Designing a nanobody against ribosomal protein bL21

A methionine sits on a loop of the target, and the starting nanobody gathers framework and CDR (binding loop) side chains around it. The target is large ribosomal subunit protein bL21 from Acidobacteriota.

Target sequence: MTDYAIVQHGGKQYRVSPGDELNVERTERDLKAGDPLTFDHVMLISQGDDLRVGMPVVEGALVKTQVVNAHRGEKIIVFKKKRRKGYKRTQGHRQDYYRVRVESIEA

Starting nanobody: QLQLVESGGGLVQAGGSMRLSCAASGFSSNYVGGWHRQAPGKQRELVAKIFGRRTDYDDSVKGRFTISRDNTKNTVYLQMNSLKVEDTAVYYCAAMWIVDDRINMYWGQGTQVTVSS

Predicted starting complex, target first:
């Protein structure tokens, strides 16, 4: 079993393991490649056979990451087709996020 | 259908005891049960949690409060002994339910506990 944590960051939950790269929402602050980004709302940690759960957070737990880059995400195209035939609507929007590499789960 | 209902709050003299109950409807027995409290002008804080046989307490209540669970009634309890005026707060039952790697928090409506000197 791979060690992992479930963290709350911004409006989303992420399942993360050391060595992962993932895109996370920018909560604020101008971070650059190489800067640390720490998740401090760790809700669940699975390490070996040990499962620790919070209420809502595991006290004292952190997930440390390093920013790989900061970029705008690809546009997310949402198709909506109303009940009547022939109606199509394409909606694009852009979300800002950091690409991070997970370094460690510390508890 | 999912519902947490607190009971047992009220007025008590310092040094006294009180037991809070949280009836959980619609939950299986596999959830993290907890009690939080919020005093006037302060942020809500965790008081105690229980998952299976494991319990954890805030340092301010260790030795005075006991969280327990009756799975046949699907009810979580908080026994509060040696109450102090600073324990005055609204107490909230909470349940943390994990489904498909998603974590959902559920809250009760709260019950007032007032400790008079």
């Amino acid at each position: 079993m791979t060690d992992y944590a479930i963290v709350q960051h911004g409006g989303k939950q992420y399942r993360v393991s050391p060595g992962d790269e993932l895109n996370v929402e920018r909560t604020e602050r101008d971070l650059k490649a190489g800067d640390p980004l720490t998740f401090d709302h760790v809700m669940l940690i699975s390490q070996g056979d040990d499962l620790r759960v919070g209420m809502p957070v595991v006290e004292g737990a952190l997930v440390k990451t390093q920013v790989v880059n900061a970029h705008r995400g690809e546009k997310i195209i949402v198709f909506k087709k109303k009940r009547r035939k022939g109606y199509k609507r394409t909606q694009g929007h852009r979300q800002d996020y950091y690409r991070v590499r997970v370094e460690s789960i510390e508890a | 259908q999912l519902q947490l209902v607190e009971s047992g709050g009220g007025l008590v003299q310092a040094g006294g005891s009180m037991r809070l109950s949280c009836a959980a409807s619609g939950f299986s027995s596999n959830y993290v049960g907890g009690w939080h409290r919020q005093a006037p002008g302060k942020q809500r804080e965790l008081v105690a949690k229980i998952f299976g046989r494991r319990t954890d307490y805030d340092d301010s209540v260790k030795g005075r409060f006991t969280i327990s669970r009756d799975n046949t009634k699907n009810t979580v309890y908080l026994q509060m002994n040696s109450l102090k005026v600073e324990d005055t707060a609204v107490y909230y039952c909470a349940a943390m339910w994990i489904v498909d790697d998603r974590i959902n928090m559920y809250w009760g409506q709260g019950t007032q506990v007032t400790v008079s000197s």

That methionine is target M55, in the loop from G54 to V57. Nearby target strands offer hydrophobic I6, M43, L44, L51 and V53, along with polar Q13 and charged R15, D50 and R52. Numbering is sequential along each chain, with no antibody scheme, and all substitutions are in the nanobody. Every structure and effect on binding here is computed by a model, not measured.

Variant 1. What does M96Q+W97D+D101G do in CDR3? M96 lies against target V53 through P56, W97 has no steady contact, and D101 forms a salt bridge with target R15. Prediction: Binding is impaired, and the starting design remains the running best. Q96 hydrogen-bonds to the target G54 backbone but packs only against M55, D97 stays out of contact, and G101 loses the bridge. Lost packing and charge pairing may both contribute.

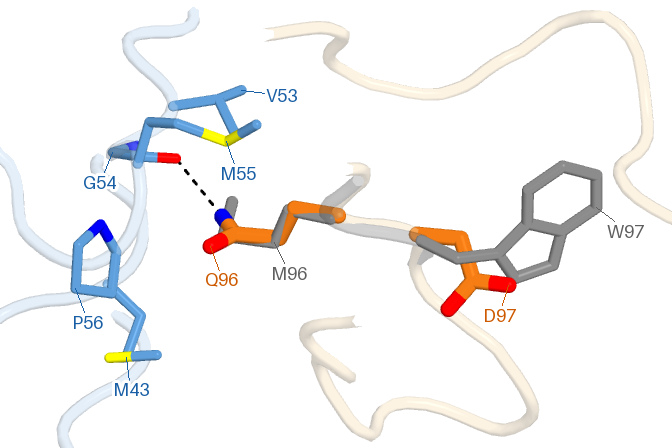
M96Q+W97D near target V53 through P56, with old side chains gray, new ones orange and target residues blue. In every panel, a dashed line is a polar contact in that particular model; the text follows the consensus of the predictions, so the two can differ.

Variant 2. CDR3's A94 touches target M55, and M96 lies along the same loop. How does A94F+M96V fare? Prediction: This variant is far less likely to bind, by the model, which cannot place it reliably. A phenyl ring may crowd target M55 where a methyl fits.

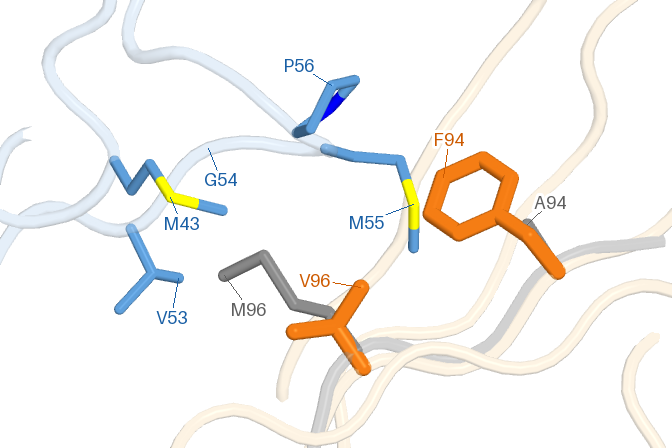
A94F+M96V overlaid on the earlier pose, beside target V53 through P56.

Variant 3. What about G52R+R102H, where G52 in CDR2 has no steady contact and R102 in CDR3 grazes target Q13? Prediction: The pair improves binding and is carried forward in the running best. H102 packs against target Q13 and hydrogen-bonds to it, while nanobody R52 only brushes target L51. The compact, polar histidine ring seems the likelier contributor, though the substitutions come together.

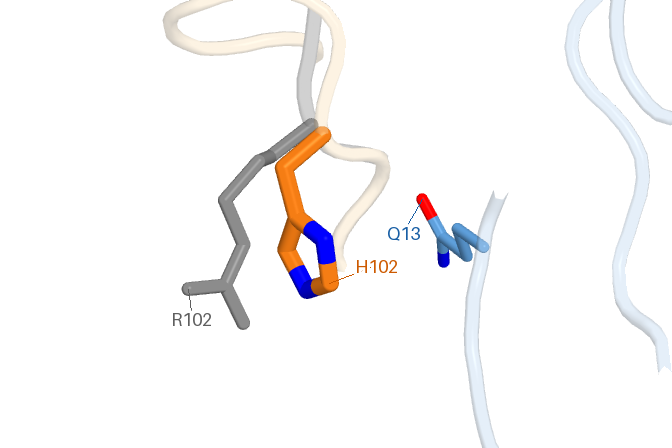
R102H beside target Q13.

Variant 4. K49 in CDR2 hydrogen-bonds to the target V53 backbone, M96 covers the target loop, and I103 contacts target I6, Q13 and M43. What follows from K49Q+M96E+I103L? Prediction: The complex is strongly destabilized, with no dependable pose. Burying a glutamate against the largely nonpolar loop is one plausible cost.

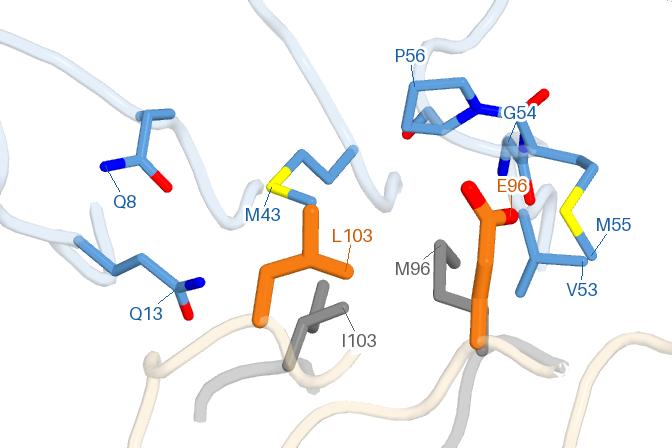
M96E+I103L overlaid on the earlier pose, near target Q13, M43 and M55.

Variant 5. How does V32I+R52L+D101G compare? V32 in CDR1 rests on target V53 and M55, nanobody R52 brushes target L51, and D101 pairs with target R15. Prediction: The combination is harmful. I32 keeps valine's partners and L52 has none, but the salt bridge goes, as does I98's packing on target L44. Glycine may loosen CDR3 besides removing its charge.

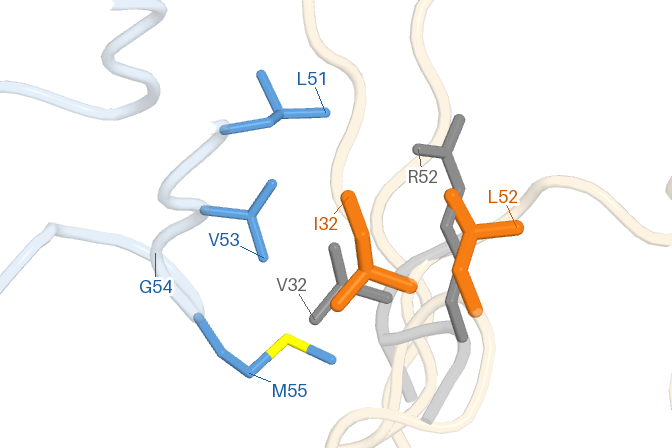
V32I+R52L near target L51, V53 and M55.

Variant 6. G33 and G34 in CDR1 skim target M55, and D101 pairs with target R15. What happens with G33L+G34Y+D101K? Prediction: Binding is severely impaired, and no reliable arrangement emerges. The larger side chains may lack room, and lysine may repel the target arginine.

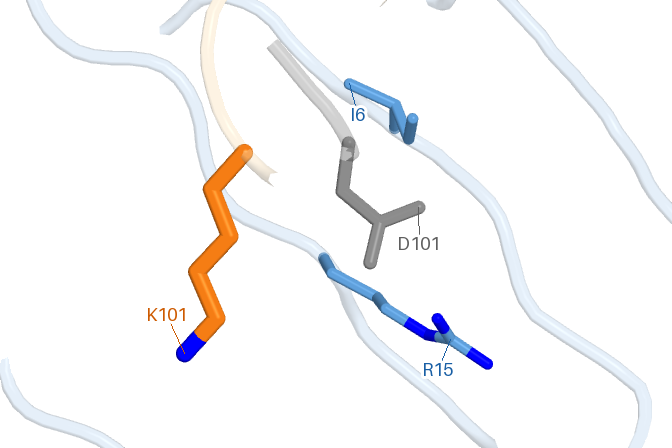
D101K overlaid on the earlier pose, near target I6 and R15.

Variant 7. What does M96Q+H102R do, given that M96 lies on target G54 through P56 and H102 bonds to target Q13? Prediction: It greatly destabilizes the complex. Q96 bonds to the target G54 and P56 backbone, but R102 hardly reaches target Q13, and nanobody H36, K49 and R54 lose their bonds to the target backbone. New local hydrogen bonds apparently fail to repay the wider losses.

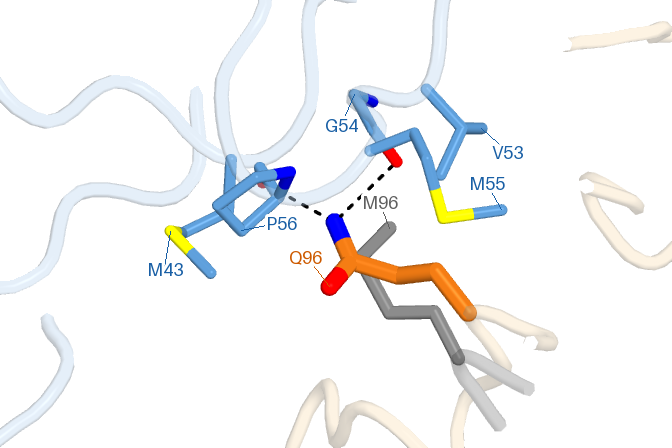
M96Q beside target G54, M55 and P56.

Variant 8. D56 in CDR2 has no steady partner, while M96 spans the target loop. Where does D56K+M96V lead? Prediction: The nanobody is less likely to bind, by the model. K56 gains a salt bridge with target E59, and I98 and I103 add packing, but V96 reaches only target M55. Reduced coverage of the loop may outweigh those gains.

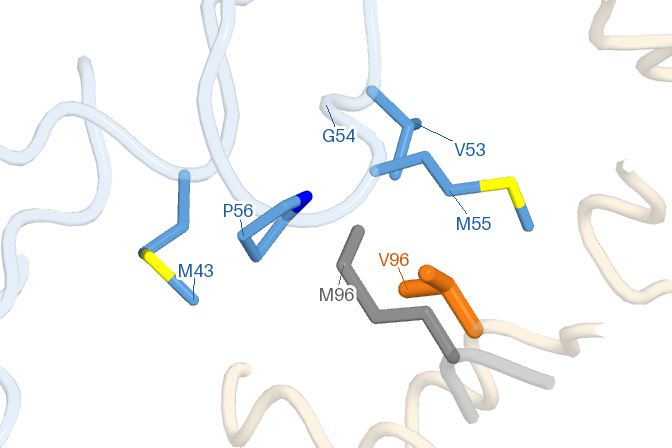
M96V beside target V53 through P56.

Variant 9. And R54Q+D101S+I103V? R54 in CDR2 pairs with target D50 and bonds to the L51 backbone, D101 pairs with target R15, and I103 contacts target I6, Q13 and M43. Prediction: The set is harmless but no better, so it is not kept. Both salt bridges go, yet Q54 retains the backbone bond, S101 hydrogen-bonds to target R15, and V103 keeps isoleucine's contacts. Preserving most partners probably cushions the change.

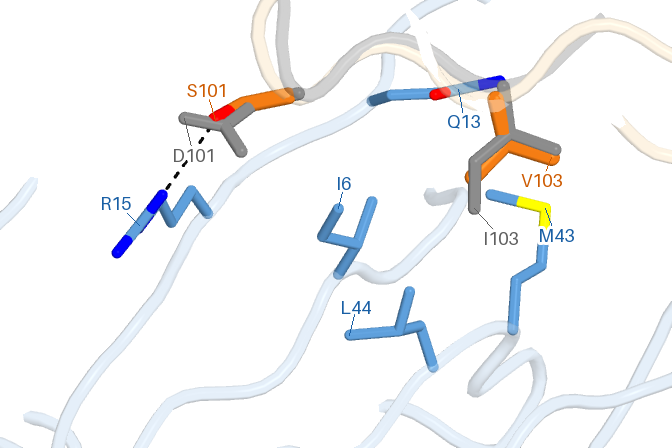
D101S+I103V near target I6, Q13, R15 and M43.

Variant 10. In CDR3, I103 rests on target I6 and M43, and M105 on target M55 and P56. What comes of I103Y+M105Y? Prediction: The pair is very harmful, leaving the pose uncertain. Two rings may be too much bulk together, or M105's flexible packing may be missed.

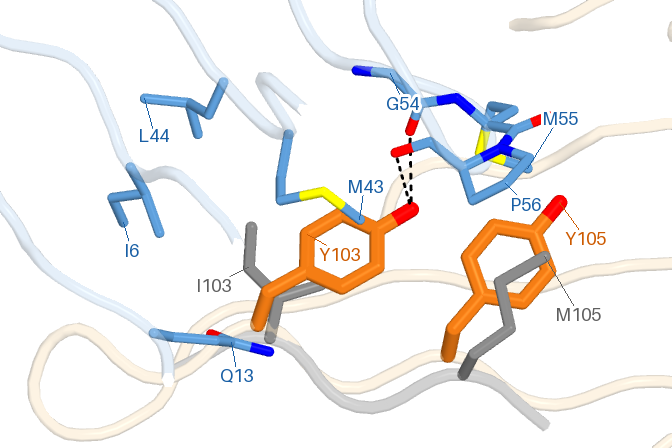
I103Y+M105Y near target M43, M55 and P56.

Variant 11. What about G34Y+H102S, with G34 just touching target M55 and H102 engaging target Q13? Prediction: Binding is far less likely, by the model, which finds no convincing placement. G34Y also appears in variant 6, suggesting little room at this position, although neither variant isolates it.

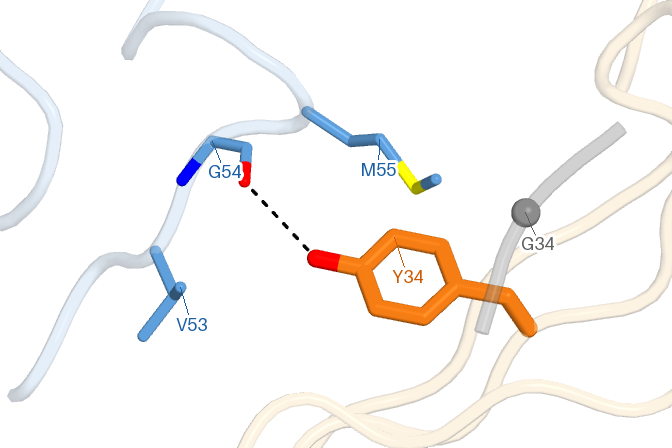
G34Y beside target V53, G54 and M55.

Variant 12. M96 covers target G54 through P56, while I103 packs against target I6 and M43. How does M96A+I103Y fare? Prediction: It stabilizes the complex and becomes the running best. A96 only grazes the loop. Y103 keeps the backbone bond to target Q13, packs against target M43, V53, G54 and P56, and bonds to the G54 backbone. Meanwhile, nanobody R54 loses its bond to target L51 and nears the like-charged target R52. Tyrosine plausibly fills space that methionine vacates, and, unlike in variant 10, M105 remains.

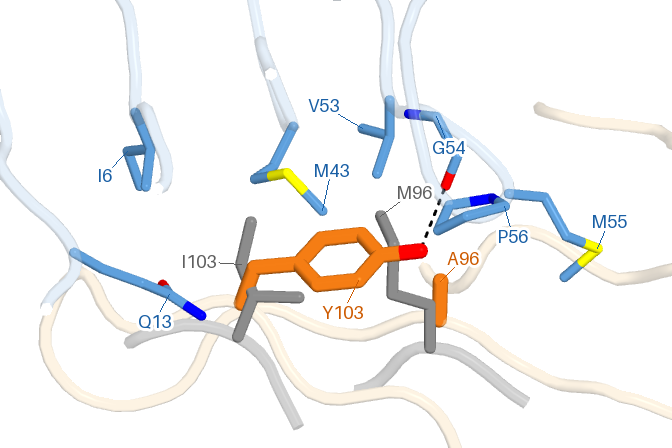
M96A+I103Y near target Q13, M43, G54 and P56.

Variant 13. What does V32A+A96V change, when V32 rests on target V53 and M55 and A96 skims the loop? Prediction: Binding is essentially unchanged, and the running best stands. A32 keeps only target V53, while V96 meets both V53 and M55. Nanobody L46, A94 and Y103 each shed some packing, so gains and losses may cancel.

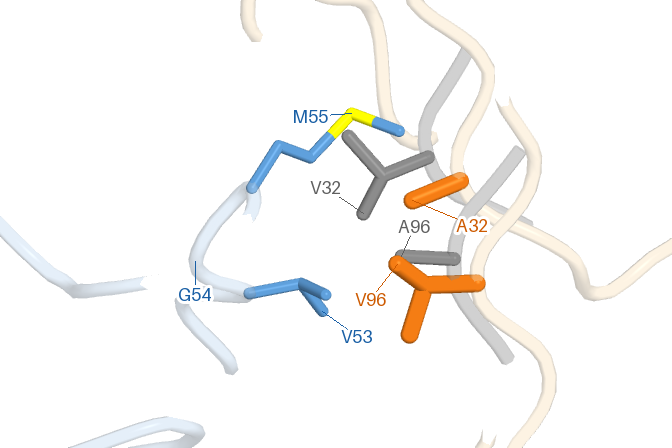
V32A+A96V beside target V53, G54 and M55.

Variant 14. Nanobody R52 brushes target L51, and D101 pairs with target R15. What is the effect of R52D+D101H? Prediction: It impairs binding. D52 has no steady contact, and H101 hydrogen-bonds to target R15. Losing the salt bridge may matter, but variant 9 tolerates a similar exchange, so the contacts do not fully explain this.

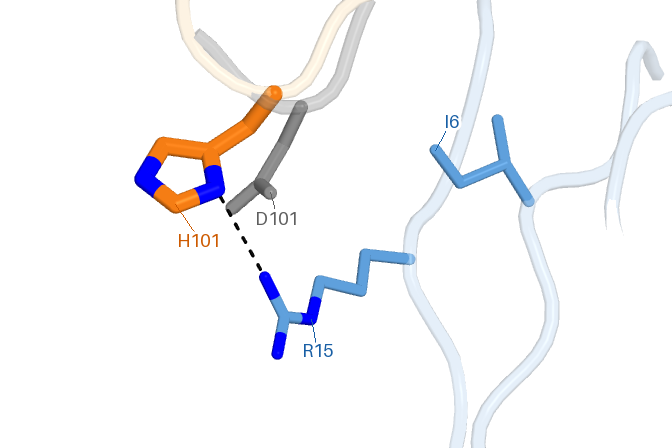
D101H near target I6 and R15.

Variant 15. How about H102R+Y103I, where H102 leans on target Q13 and Y103 stretches from target M43 to the loop? Prediction: The complex is greatly destabilized. R102 makes only glancing contact, and I103 packs against target M43 and L44 but leaves the loop. With alanine at 96, there is probably little to cover that surface instead.

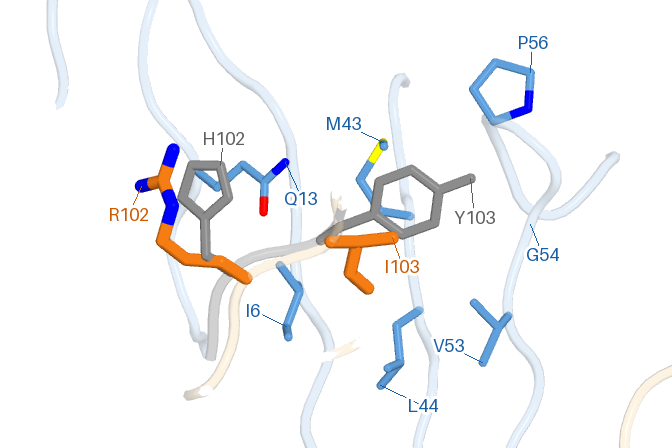
H102R+Y103I near target Q13, M43, L44 and P56.

Variant 16. D101 holds target R15, and Y103 bonds to the target G54 backbone. What does D101G+Y103I bring? Prediction: It is highly harmful. G101 loses the salt bridge, I103 again misses the loop, and nanobody L46 and A94 come off target M55. Weakening separate parts of the interface together may explain the size of the effect.

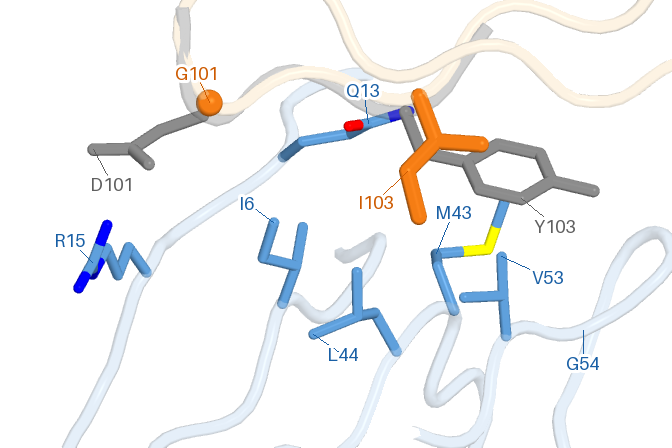
D101G+Y103I near target R15, M43 and G54.

Variant 17. What happens with V32A+G33A+R52Y? V32 rests on target V53 and M55, G33 skims target M55, and nanobody R52 brushes target L51. Prediction: The set is helpful and joins the running best. A32 keeps only target V53, A33 still just grazes target M55, Y52 has no steady contact, and A94 loses its packing. These contacts do not explain the gain.

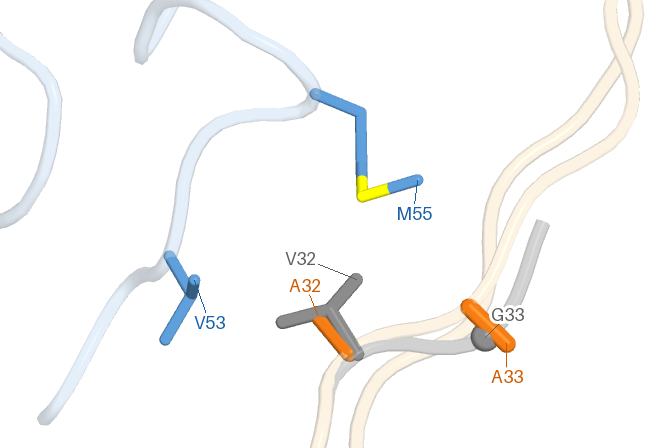
V32A+G33A beside target V53 and M55.

Variant 18. D101 pairs with target R15, while Y103 lies on target M43 and bonds to the G54 and P56 backbone. How does D101F+Y103R compare? Prediction: Binding is sharply impaired. R103 reproduces tyrosine's hydrogen bonds, F101 touches target R15 without a salt bridge, and L46 leaves target M55. The likely costs are a charge amid hydrophobic residues and the loss of a polar partner for the target arginine.

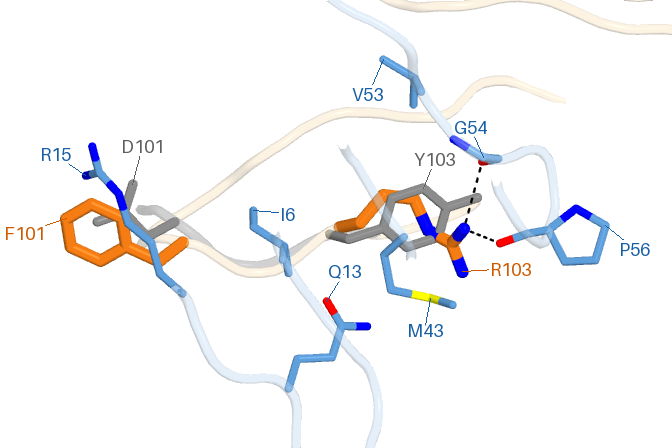
D101F+Y103R near target R15, M43, G54 and P56.

The overall best is variant 17, which differs from the start by V32A+G33A+G52Y+M96A+R102H+I103Y. It is far more likely to bind, by the model, and its interface is predicted with confidence.

Final nanobody: QLQLVESGGGLVQAGGSMRLSCAASGFSSNYAAGWHRQAPGKQRELVAKIFYRRTDYDDSVKGRFTISRDNTKNTVYLQMNSLKVEDTAVYYCAAAWIVDDHYNMYWGQGTQVTVSS

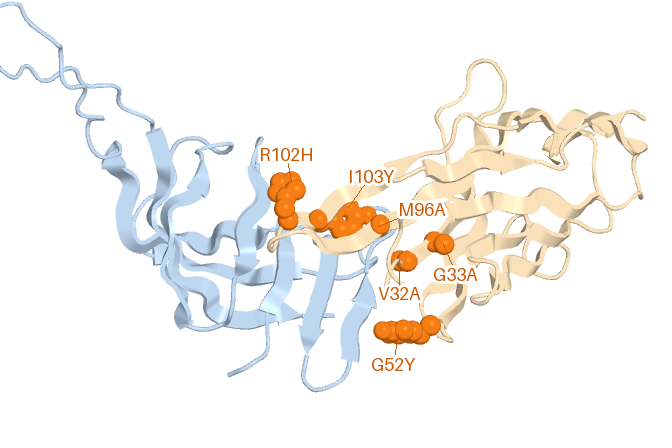
The whole final complex, with the target pale blue, the nanobody pale orange and side chains that differ from the start as orange spheres.

What, then, does this target want? The predictions favor a fitted, largely hydrophobic surface around target M55, supplied by nanobody H36, L46, K49 and M105, with H36 also bonding to its backbone. Nanobody A32 and F51 cover target V53, and I98 covers target L44. In CDR3, they favor tyrosine at 103 with a small residue at 96, combining packing on target M43 and P56 with hydrogen bonds to the loop backbone. They also favor histidine at 102 against target Q13 and aspartate at 101 against target R15. Serine at 101 is tolerated in one combination, which also gives up the salt bridge between nanobody R54 and target D50.

The predictions disfavor variants with bulky rings at 34, 94 or 105, glutamine or glutamate at 96, glycine, lysine, histidine or phenylalanine at 101, or arginine at 103. They also disfavor shortening residue 96 while 103 is isoleucine. Since every variant combines substitutions, these preferences are inferences, and positions 96 and 103 in particular are best chosen together.